Nanobody replacements against the chromosome partitioning protein ParA

Our target is ParA from Alphaproteobacteria: MAVISVCSTKGGVGKTTLVICLADAYARQGGSVAIIDADPNGHVVTWRERAGEGGQVDVIGGVTQANILDRISEAAARYSIVFVDLEGAASQAVTYAIAESDLVLIPSKVSGMDLQEVFRTYEVVQRAEKMLKRRIPARVVLTQMSPLQSRVAAHARAEIQTASIPVLQTEVIQRAAYQALHFTGLSPSAPDGDAKAAREVGATLEELLAVLAEQQQAA

Our starting binder is this nanobody: QVQLVESGGGLVQAGGSLRLSCAASGFTSIFYIIGWYRQAPGKQRELVAAIGSYGGTKYADFVEGRFTISRGNAKNTVYLQMNSLSVEDTAVYYCATNNLLPASPSYRYWGQGTQVTVSS

The predicted pose of the binder on its target:
Amino acid sequence: MAVISVCSTKGGVGKTTLVICLADAYARQGGSVAIIDADPNGHVVTWRERAGEGGQVDVIGGVTQANILDRISEAAARYSIVFVDLEGAASQAVTYAIAESDLVLIPSKVSGMDLQEVFRTYEVVQRAEKMLKRRIPARVVLTQMSPLQSRVAAHARAEIQTASIPVLQTEVIQRAAYQALHFTGLSPSAPDGDAKAAREVGATLEELLAVLAEQQQAA
Amino acid sequence: QVQLVESGGGLVQAGGSLRLSCAASGFTSIFYIIGWYRQAPGKQRELVAAIGSYGGTKYADFVEGRFTISRGNAKNTVYLQMNSLSVEDTAVYYCATNNLLPASPSYRYWGQGTQVTVSS
């Protein structure tokens, strides 16, 4: 079992969408999965309600700074993967979730302000590693990508890599299918979902699962 | 049940090439990683290269661009093209998979191994 904390920069609607898509893709392959909705806006809980009774992704709402450690511990005992959907980089809830994580995923757009938030989030991970005296793998995923921004994206990737922060090979393209999720409850991984978005989600999840597998082998 | 069958090992002179094949079957999901590992006498088994269902690859540092992992048109066949072989590449090469579902990523299936011997 594994805990994956997903930490966004401010305004990261792409973060919550990505968490839902990753969890649903894992569930559709037979994996047991839960999302801890620690974002005060409750967007994952809302998605669960709209997806209807066929959903195989459990959502744990009502999460606060006071209960998040217990919610993570309880979920980790029951599910093979637990995603923790977090808002911001500086809250105590974020620090607690990172400390309990087997992997931290940092979605980011490519602007200079977005990259500053990546660096701040990575510092929180590094401090947790020092305090706990253990490794906490972290990966950046570039989101809301556009072909018109390929030069900016390449520069952003190079800057993150120069800072020695690992970045996933997979990128998430800006797509209407991701926006539609919040209206319909249908993920791209569903049988009638968008094939291009589904492929991106699958490739992203595979990369994350590979990192987790390497961590467990390295002991 | 998952089955892995290696082939393509043998004796080759230094500087030569070999292509290893791994035929994998019995998977029920798309979230698995197929890799090549090697073990030289007296050494620990080490990763050489791995490939995922979505085509992502990983290579050990010692490969230094000499080896290429790929998937065949038959979908569940994985190849390791090994070029510029040296005596240090002599080992038993194992095909292995890490099935990431249903959630216990720690379990792996191993093939029987194929001997690669590089002579000077």
């Amino acid at each position: 079992m594994a805990v994956i904390s997903v930490c966004s920069t401010k305004g990261g609607v792409g973060k919550t969408t990505l968490v839902i898509c990753l969890a649903d893709a894992y569930a559709r392959q037979g994996g047991s999965v839960a999302i801890i909705d620690a974002d005060p806006n409750g967007h994952v809980v809302t998605w669960r309600e709209r997806a209807g009774e066929g959903g195989q992704v459990d959502v744990i709402g009502g999460v606060t700074q006071a209960n998040i450690l217990d919610r993570i511990s309880e979920a980790a005992a029951r599910y093979s993967i637990v995603f923790v959907d977090l808002e911001g980089a500086a809250s105590q809830a974020v620090t607690y979730a990172i400390a309990e994580s087997d992997l931290v995923l940092i979605p980011s757009k490519v602007s200079g302000m977005d990259l500053q938030e990546v660096f701040r989030t990575y510092e929180v991970v590094q401090r947790a590693e020092k305090m706990l005296k253990r490794r906490i793998p972290a990966r950046v995923v570039l989101t809301q990508m556009s072909p018109l921004q390929s030069r900016v994206a390449a520069h952003a990737r190079a800057e993150i890599q120069t800072a020695s922060i690992p970045v996933l090979q997979t990128e998430v393209i800006q797509r209407a299918a991701y926006q539609a999720l919040h209206f319909t409850g249908l993920s791209p991984s569903a049988p009638d979902g968008d094939a291009k978005a589904a492929r991106e989600v699958g490739a992203t999840l595979e990369e994350l699962l590979a990192v987790l597998a390497e961590q467990q082998q390295a002991a | 049940q998952v089955q892995l069958v290696e082939s393509g090992g043998g004796l080759v002179q230094a500087g030569g090439s070999l292509r290893l094949s791994c035929a994998a079957s019995g998977f029920t999901s798309i979230f698995y990683i197929i890799g090549w590992y090697r073990q030289a006498p007296g050494k620990q088994r080490e990763l050489v290269a791995a490939i995922g269902s979505y085509g992502g690859t990983k290579y050990a540092d010692f490969v230094e661009g000499r080896f290429t992992i790929s998937r065949g048109n038959a979908k569940n066949t994985v190849y390791l093209q090994m070029n510029s072989l040296s005596v240090e590449d002599t080992a038993v090469y194992y095909c292995a998979t890490n099935n990431l579902l249903p959630a216990s990523p720690s379990y792996r299936y191993w093939g029987q191994g194929t001997q690669v011997t590089v002579s000077s």

The site centers on the target's C-terminal helix. Binder F31 lies against target G202, L205, E206 and L209, along with Q29 from another helix. Binder Y54 covers target R199, G202, A203 and E206, binder K58 forms a salt bridge with target E214, and the CDR3 loop reaches target Y26, Q29, S80 and L209. Numbering is sequential along each chain, with no antibody scheme. Every structure here, and every verdict on binding, is computed rather than measured. Each round makes replacements in the working design, the best binder so far.

Are G52->L and G56->I, together in CDR2, likely to harm binding? No, they are predicted to help greatly. Both glycines only graze target E206, whereas L52 rests on target E206 and A210, and I56 on target Q169 and T170. Binder Y32 also gains a backbone hydrogen bond to target E206, and binder L100 reaches target A210. The larger side chains plausibly fill empty space, though we cannot divide the credit. Both enter the working design.

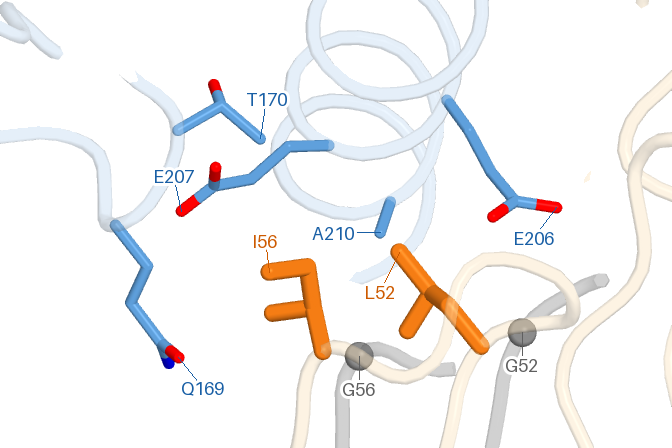
G52->L and G56->I beside target Q169, T170, E206, E207 and A210, with old side chains gray, new ones orange and target residues blue. Dashes in these pictures mark polar contacts in a single prediction; the discussion ignores those that don't recur across predictions.

Suppose N98->M were present in CDR3. Would we expect a poorer binder? No, one about as good as before. The asparagine has no lasting target contact, and methionine merely brushes target A213 and Q217. We keep N98.

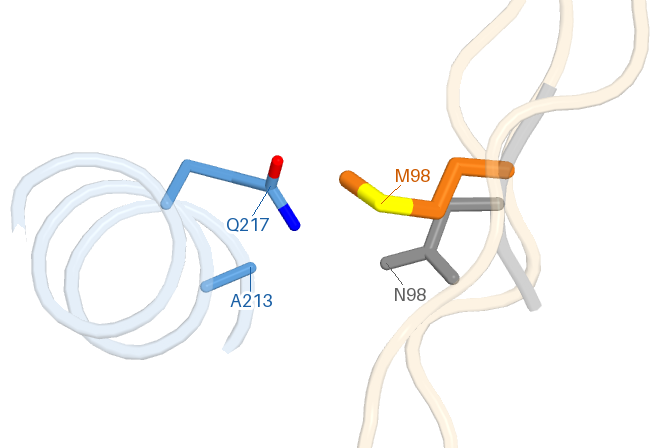
N98->M with target A213 and Q217.

Should I30->V in CDR1, with P102->L and A103->L in CDR3, count as a downgrade? No, as a predicted upgrade. V30 meets target Q29 as isoleucine does, and L102 gives up proline's faint touch on target Y26 and S80. Where A103 has no stable contact in the working design, L103 settles against target M1, S80 and I81. Binder L101 adds a backbone hydrogen bond to target Y26. The new, largely nonpolar packing is a plausible cause, but it is not tested alone. All three carry forward.

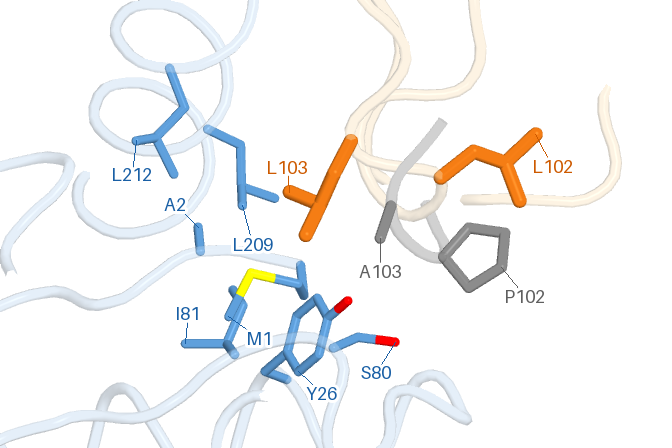
A103->L and P102->L with target M1, Y26, S80, I81 and L212.

Suppose someone swaps in S53->Y in CDR2. Is that an upgrade? No, the prediction is more of a wash. Serine hydrogen-bonds to target E206 through both backbone and side chain, and tyrosine keeps only the backbone bond. Binder V30, Y32 and T57 lose contacts, while binder P105 gains one with target Q217, perhaps compensating. S53 stays.

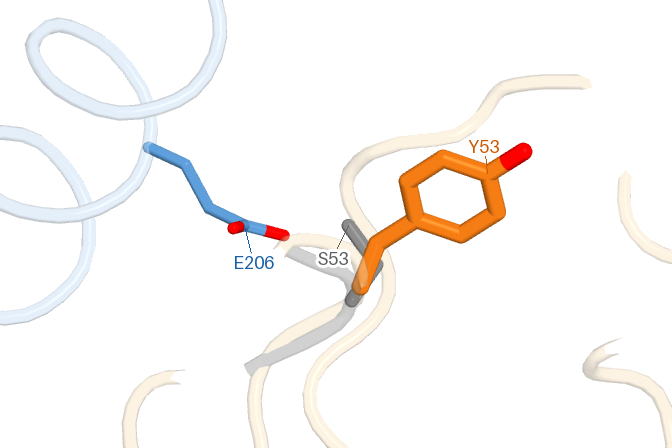
S53->Y with target E206.

Are V30->Y, F31->H and I56->T likely to be harmful together? Yes, likely harmful. Y30 leaves target Q29 and hardly reaches E206, while T56 trades target T170 for E207. H31 hydrogen-bonds to target Q29 and E206 but lacks phenylalanine's packing against G202, L205 and L209. Polar bonds may be poor payment for that nonpolar patch, although any of these replacements could share the blame. We adopt none.

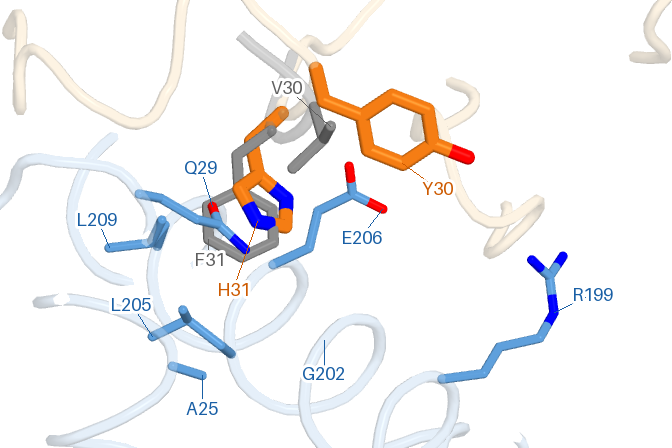
F31->H and V30->Y with target Q29, G202, L205, E206 and L209.

With L100->M in CDR3, would the binder become poorer? Yes, much poorer, by prediction. Methionine touches target L209 and A210 just as leucine does, so its own partners do not explain the drop. Elsewhere, binder Y32, L52 and I56 lose contacts with target E206, A210 and Q169, respectively. Leucine's branched shape may help seat the neighboring loops, and we retain it.

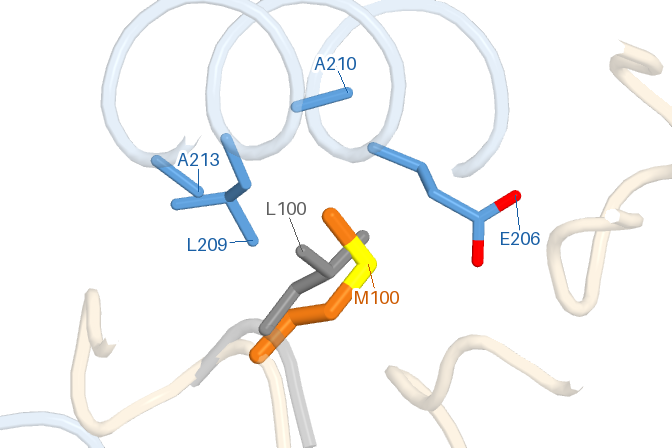
L100->M with target E206, L209, A210 and A213.

Is I56->Q a downgrade from the working design? No, it is modelled as essentially a lateral move. Glutamine keeps target Q169, leaves T170, and both touches and hydrogen-bonds to E207. Binder Y32 and T57 lose their backbone bonds to target E206 and Q169, which may cancel the gain. The working design is unchanged.

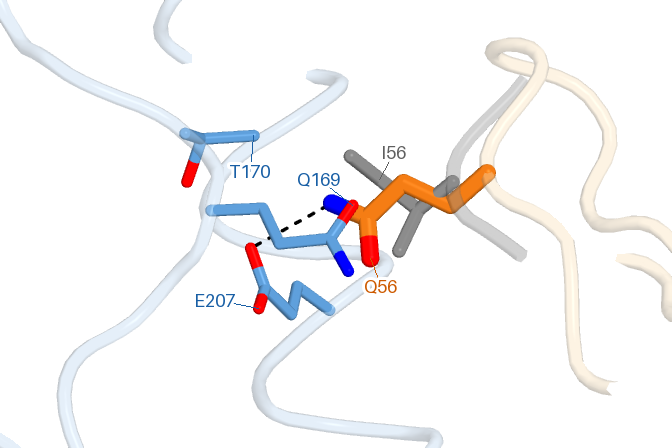
I56->Q with target Q169, T170 and E207.

Would swapping in I56->V be an upgrade? Yes, a predicted upgrade. Valine also keeps target Q169 and exchanges T170 for E207, and binder P105 picks up target Q217. This time the backbone bonds of binder Y32 and T57 survive, suggesting that a compact nonpolar side chain fits without disturbing its neighbors. V56 joins the working design.

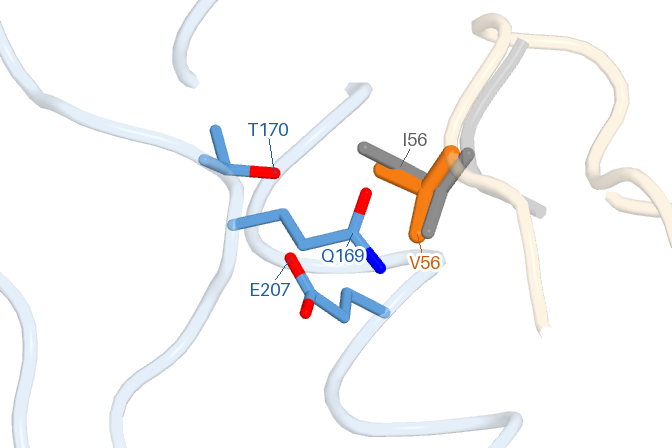
I56->V with target Q169, T170 and E207.

Is S53->R likely to hurt binding? Yes, it is predicted to hurt badly. Arginine near a glutamate sounds attractive, yet no salt bridge forms with target E206, and serine's side-chain bond disappears. Binder Y32 loses its bond to target E206, and binder L100 its contact with target A210. Since tyrosine drops the same side-chain bond at no clear cost, arginine probably disturbs the fit in some further way. We keep serine.

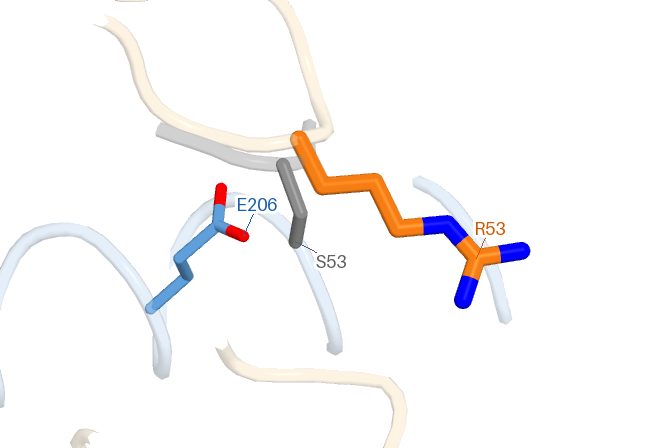
S53->R with target E206.

Suppose S53->E, Y54->L and L100->W were all present. Would we expect a poorer binder? Yes, a far poorer one. The original residues engage the target helix from R199 to A210, but the variant cannot be placed reliably, so we have no new contacts to read. Repulsion between binder E53 and target E206 is one possibility among several. All three are set aside.

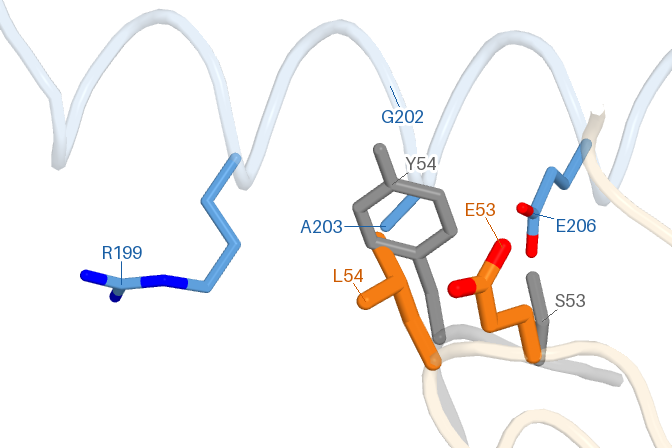
Y54->L and S53->E with target R199, G202, A203 and E206.

Should L102->P, which restores the starting residue, be considered a downgrade? No, it is a computed upgrade. Neither residue holds on to the target, but farther along the loop binder S104 gains a backbone hydrogen bond to target Q216, and binder S106 bonds to the backbone of target A213. In exchange, binder L101 loses its bond to target Y26, and binder L103 leaves target S80. Proline's ring restricts the backbone and may favor a useful CDR3 shape. We carry P102 forward.

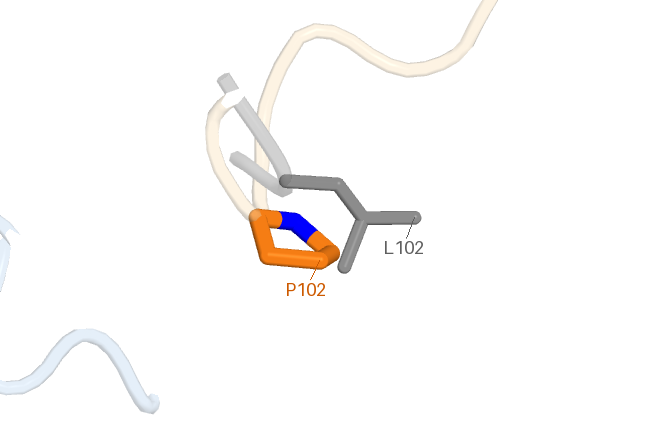
L102->P, with no target residue near enough to be drawn.

Suppose someone introduces V30->D, Y32->N and S106->T. Is that an upgrade? No, a predicted downgrade. In CDR1, D30 adds a hydrogen bond to target Q29, and N32 preserves the backbone bond to target E206. In CDR3, serine's bonds to target A213, E214 and Q217 give way to threonine's glancing contact with Q217, and binder L103 and S104 lose contacts too. This points toward position 106 without isolating it. None is kept.

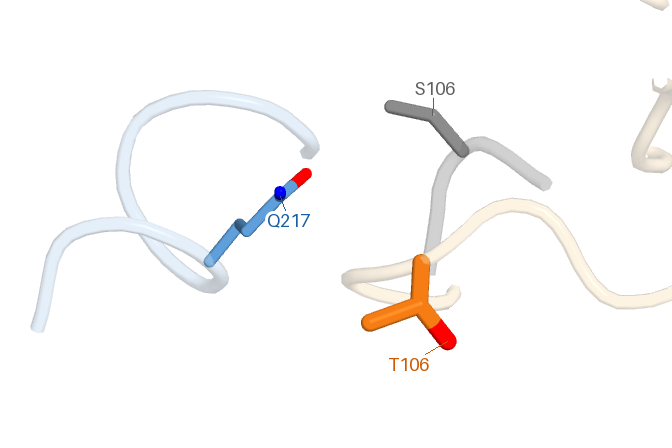
S106->T with target Q217, the old binder laid onto the new pose.

Is P105->L in CDR3 likely to be harmful? Yes, likely very harmful. Both side chains lie against target Q216 and Q217. However, binder S104 and S106 lose backbone bonds to target Q216 and A213, and binder L103 shifts from target M1 to L209. This proline, too, seems to shape the loop, and it stays.

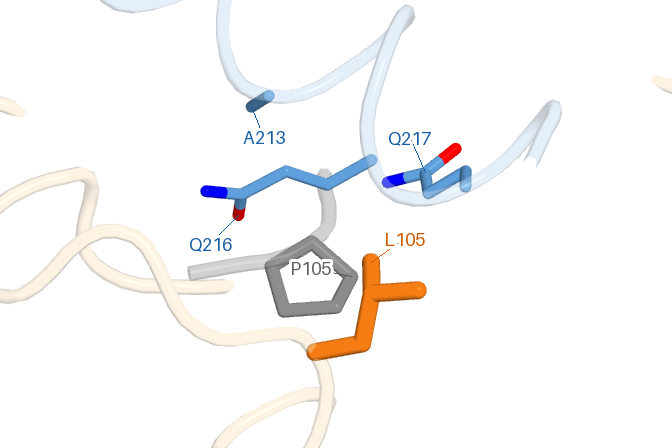
P105->L with target A213, Q216 and Q217.

Would L52->K in CDR2 make a poorer binder? Yes, the prediction is far poorer. Leucine lies across target E206, E207 and A210, while the lysine variant yields no trustworthy bound arrangement. Despite the acidic neighbors, this spot apparently suits nonpolar packing more than an opposite charge. L52 remains.

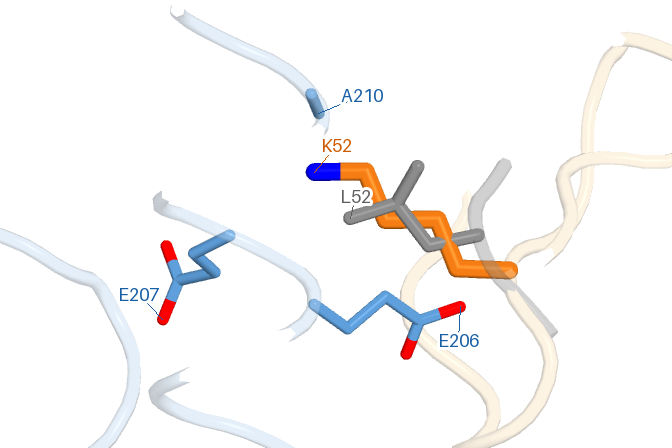
L52->K with target E206, E207 and A210.

Should we call Y54->R a downgrade? Yes, a large predicted one. Arginine keeps target A203 and E206, including the backbone bond, but loses R199 and G202, and binder L103 slips off target M1. A flat ring probably covers this stretch of helix better, and target R199 may repel another positive charge. We keep Y54.

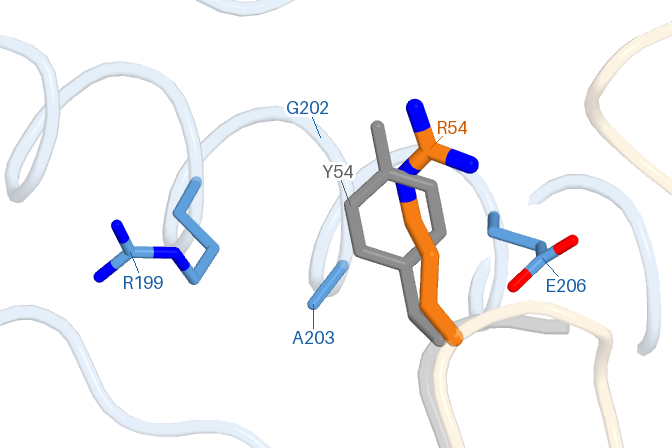
Y54->R with target R199, G202, A203 and E206.

Would L100->W on its own be an upgrade? No, it is modelled as a severe downgrade. Leucine sits against target L209 and A210, and with tryptophan no dependable complex emerges. Taken with methionine, this suggests a space sensitive to both shape and size. L100 stays.

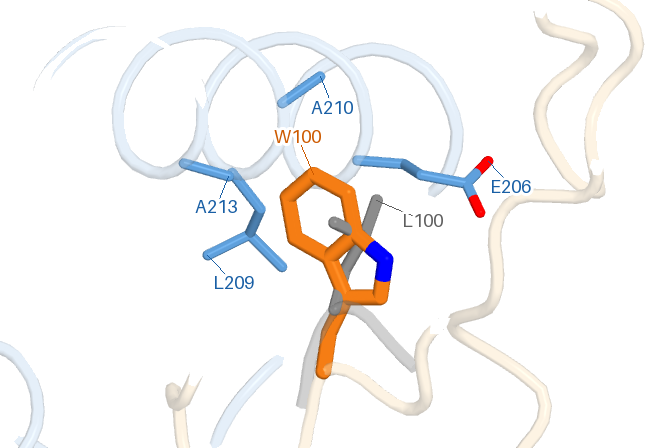
L100->W with target E206, L209, A210 and A213.

Are S53->Y, Y54->V and L101->F likely to harm binding? Yes, the expected harm is large. In the working design, S53 bonds to target E206, Y54 covers the adjoining helix, and L101 leans on target Y26. The variant's placement is too uncertain to describe. S53->Y alone is about neutral in an earlier working design, so suspicion falls on the other two or on the combination. We take none.

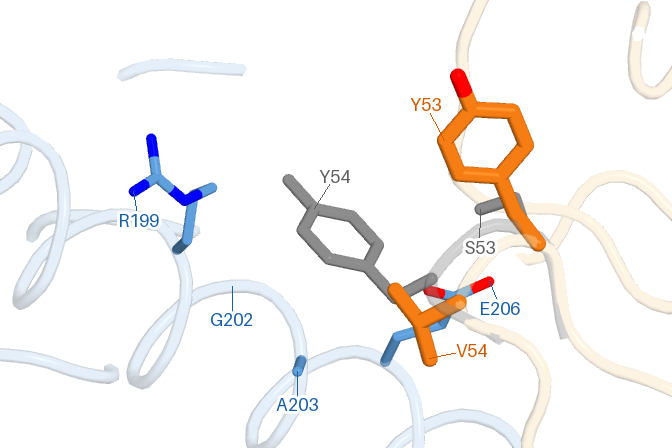
Y54->V and S53->Y with target R199, G202, A203 and E206.

The best design overall carries I30->V, G52->L, G56->V and A103->L. It is predicted to bind far better than the start, through a confidently modelled interface. Its sequence is: QVQLVESGGGLVQAGGSLRLSCAASGFTSVFYIIGWYRQAPGKQRELVAAILSYGVTKYADFVEGRFTISRGNAKNTVYLQMNSLSVEDTAVYYCATNNLLPLSPSYRYWGQGTQVTVSS

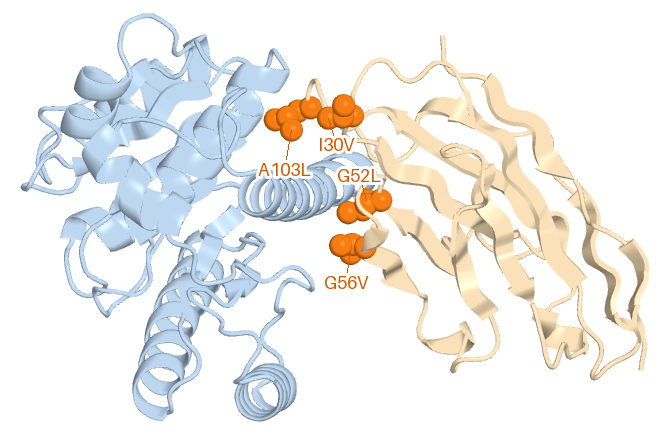
The final complex, with the target pale blue, the binder pale orange and side chains that differ from the start as orange spheres.

What, then, does ParA want from a binder? The predictions favor close packing along its C-terminal helix: aromatic rings at binder positions 31 and 54, leucines at 52 and 100, and a compact valine at 56. Around these, binder Y32, S53 and Y54 hydrogen-bond to target E206, and binder K58 pairs with target E214. In CDR3 they favor prolines at 102 and 105, a leucine at 103 reaching target M1, I81 and L212, and a serine at 106 bonding to the helix backbone. The evidence for binder positions 31, 103 and 106 comes only from combined replacements.

The predictions argue against positive charges at binder positions 52, 53 and 54, however inviting the target's glutamates look. They also disfavor methionine or tryptophan at binder position 100, and replacements that keep their own contacts while pulling CDR3 off its backbone bonds to the helix.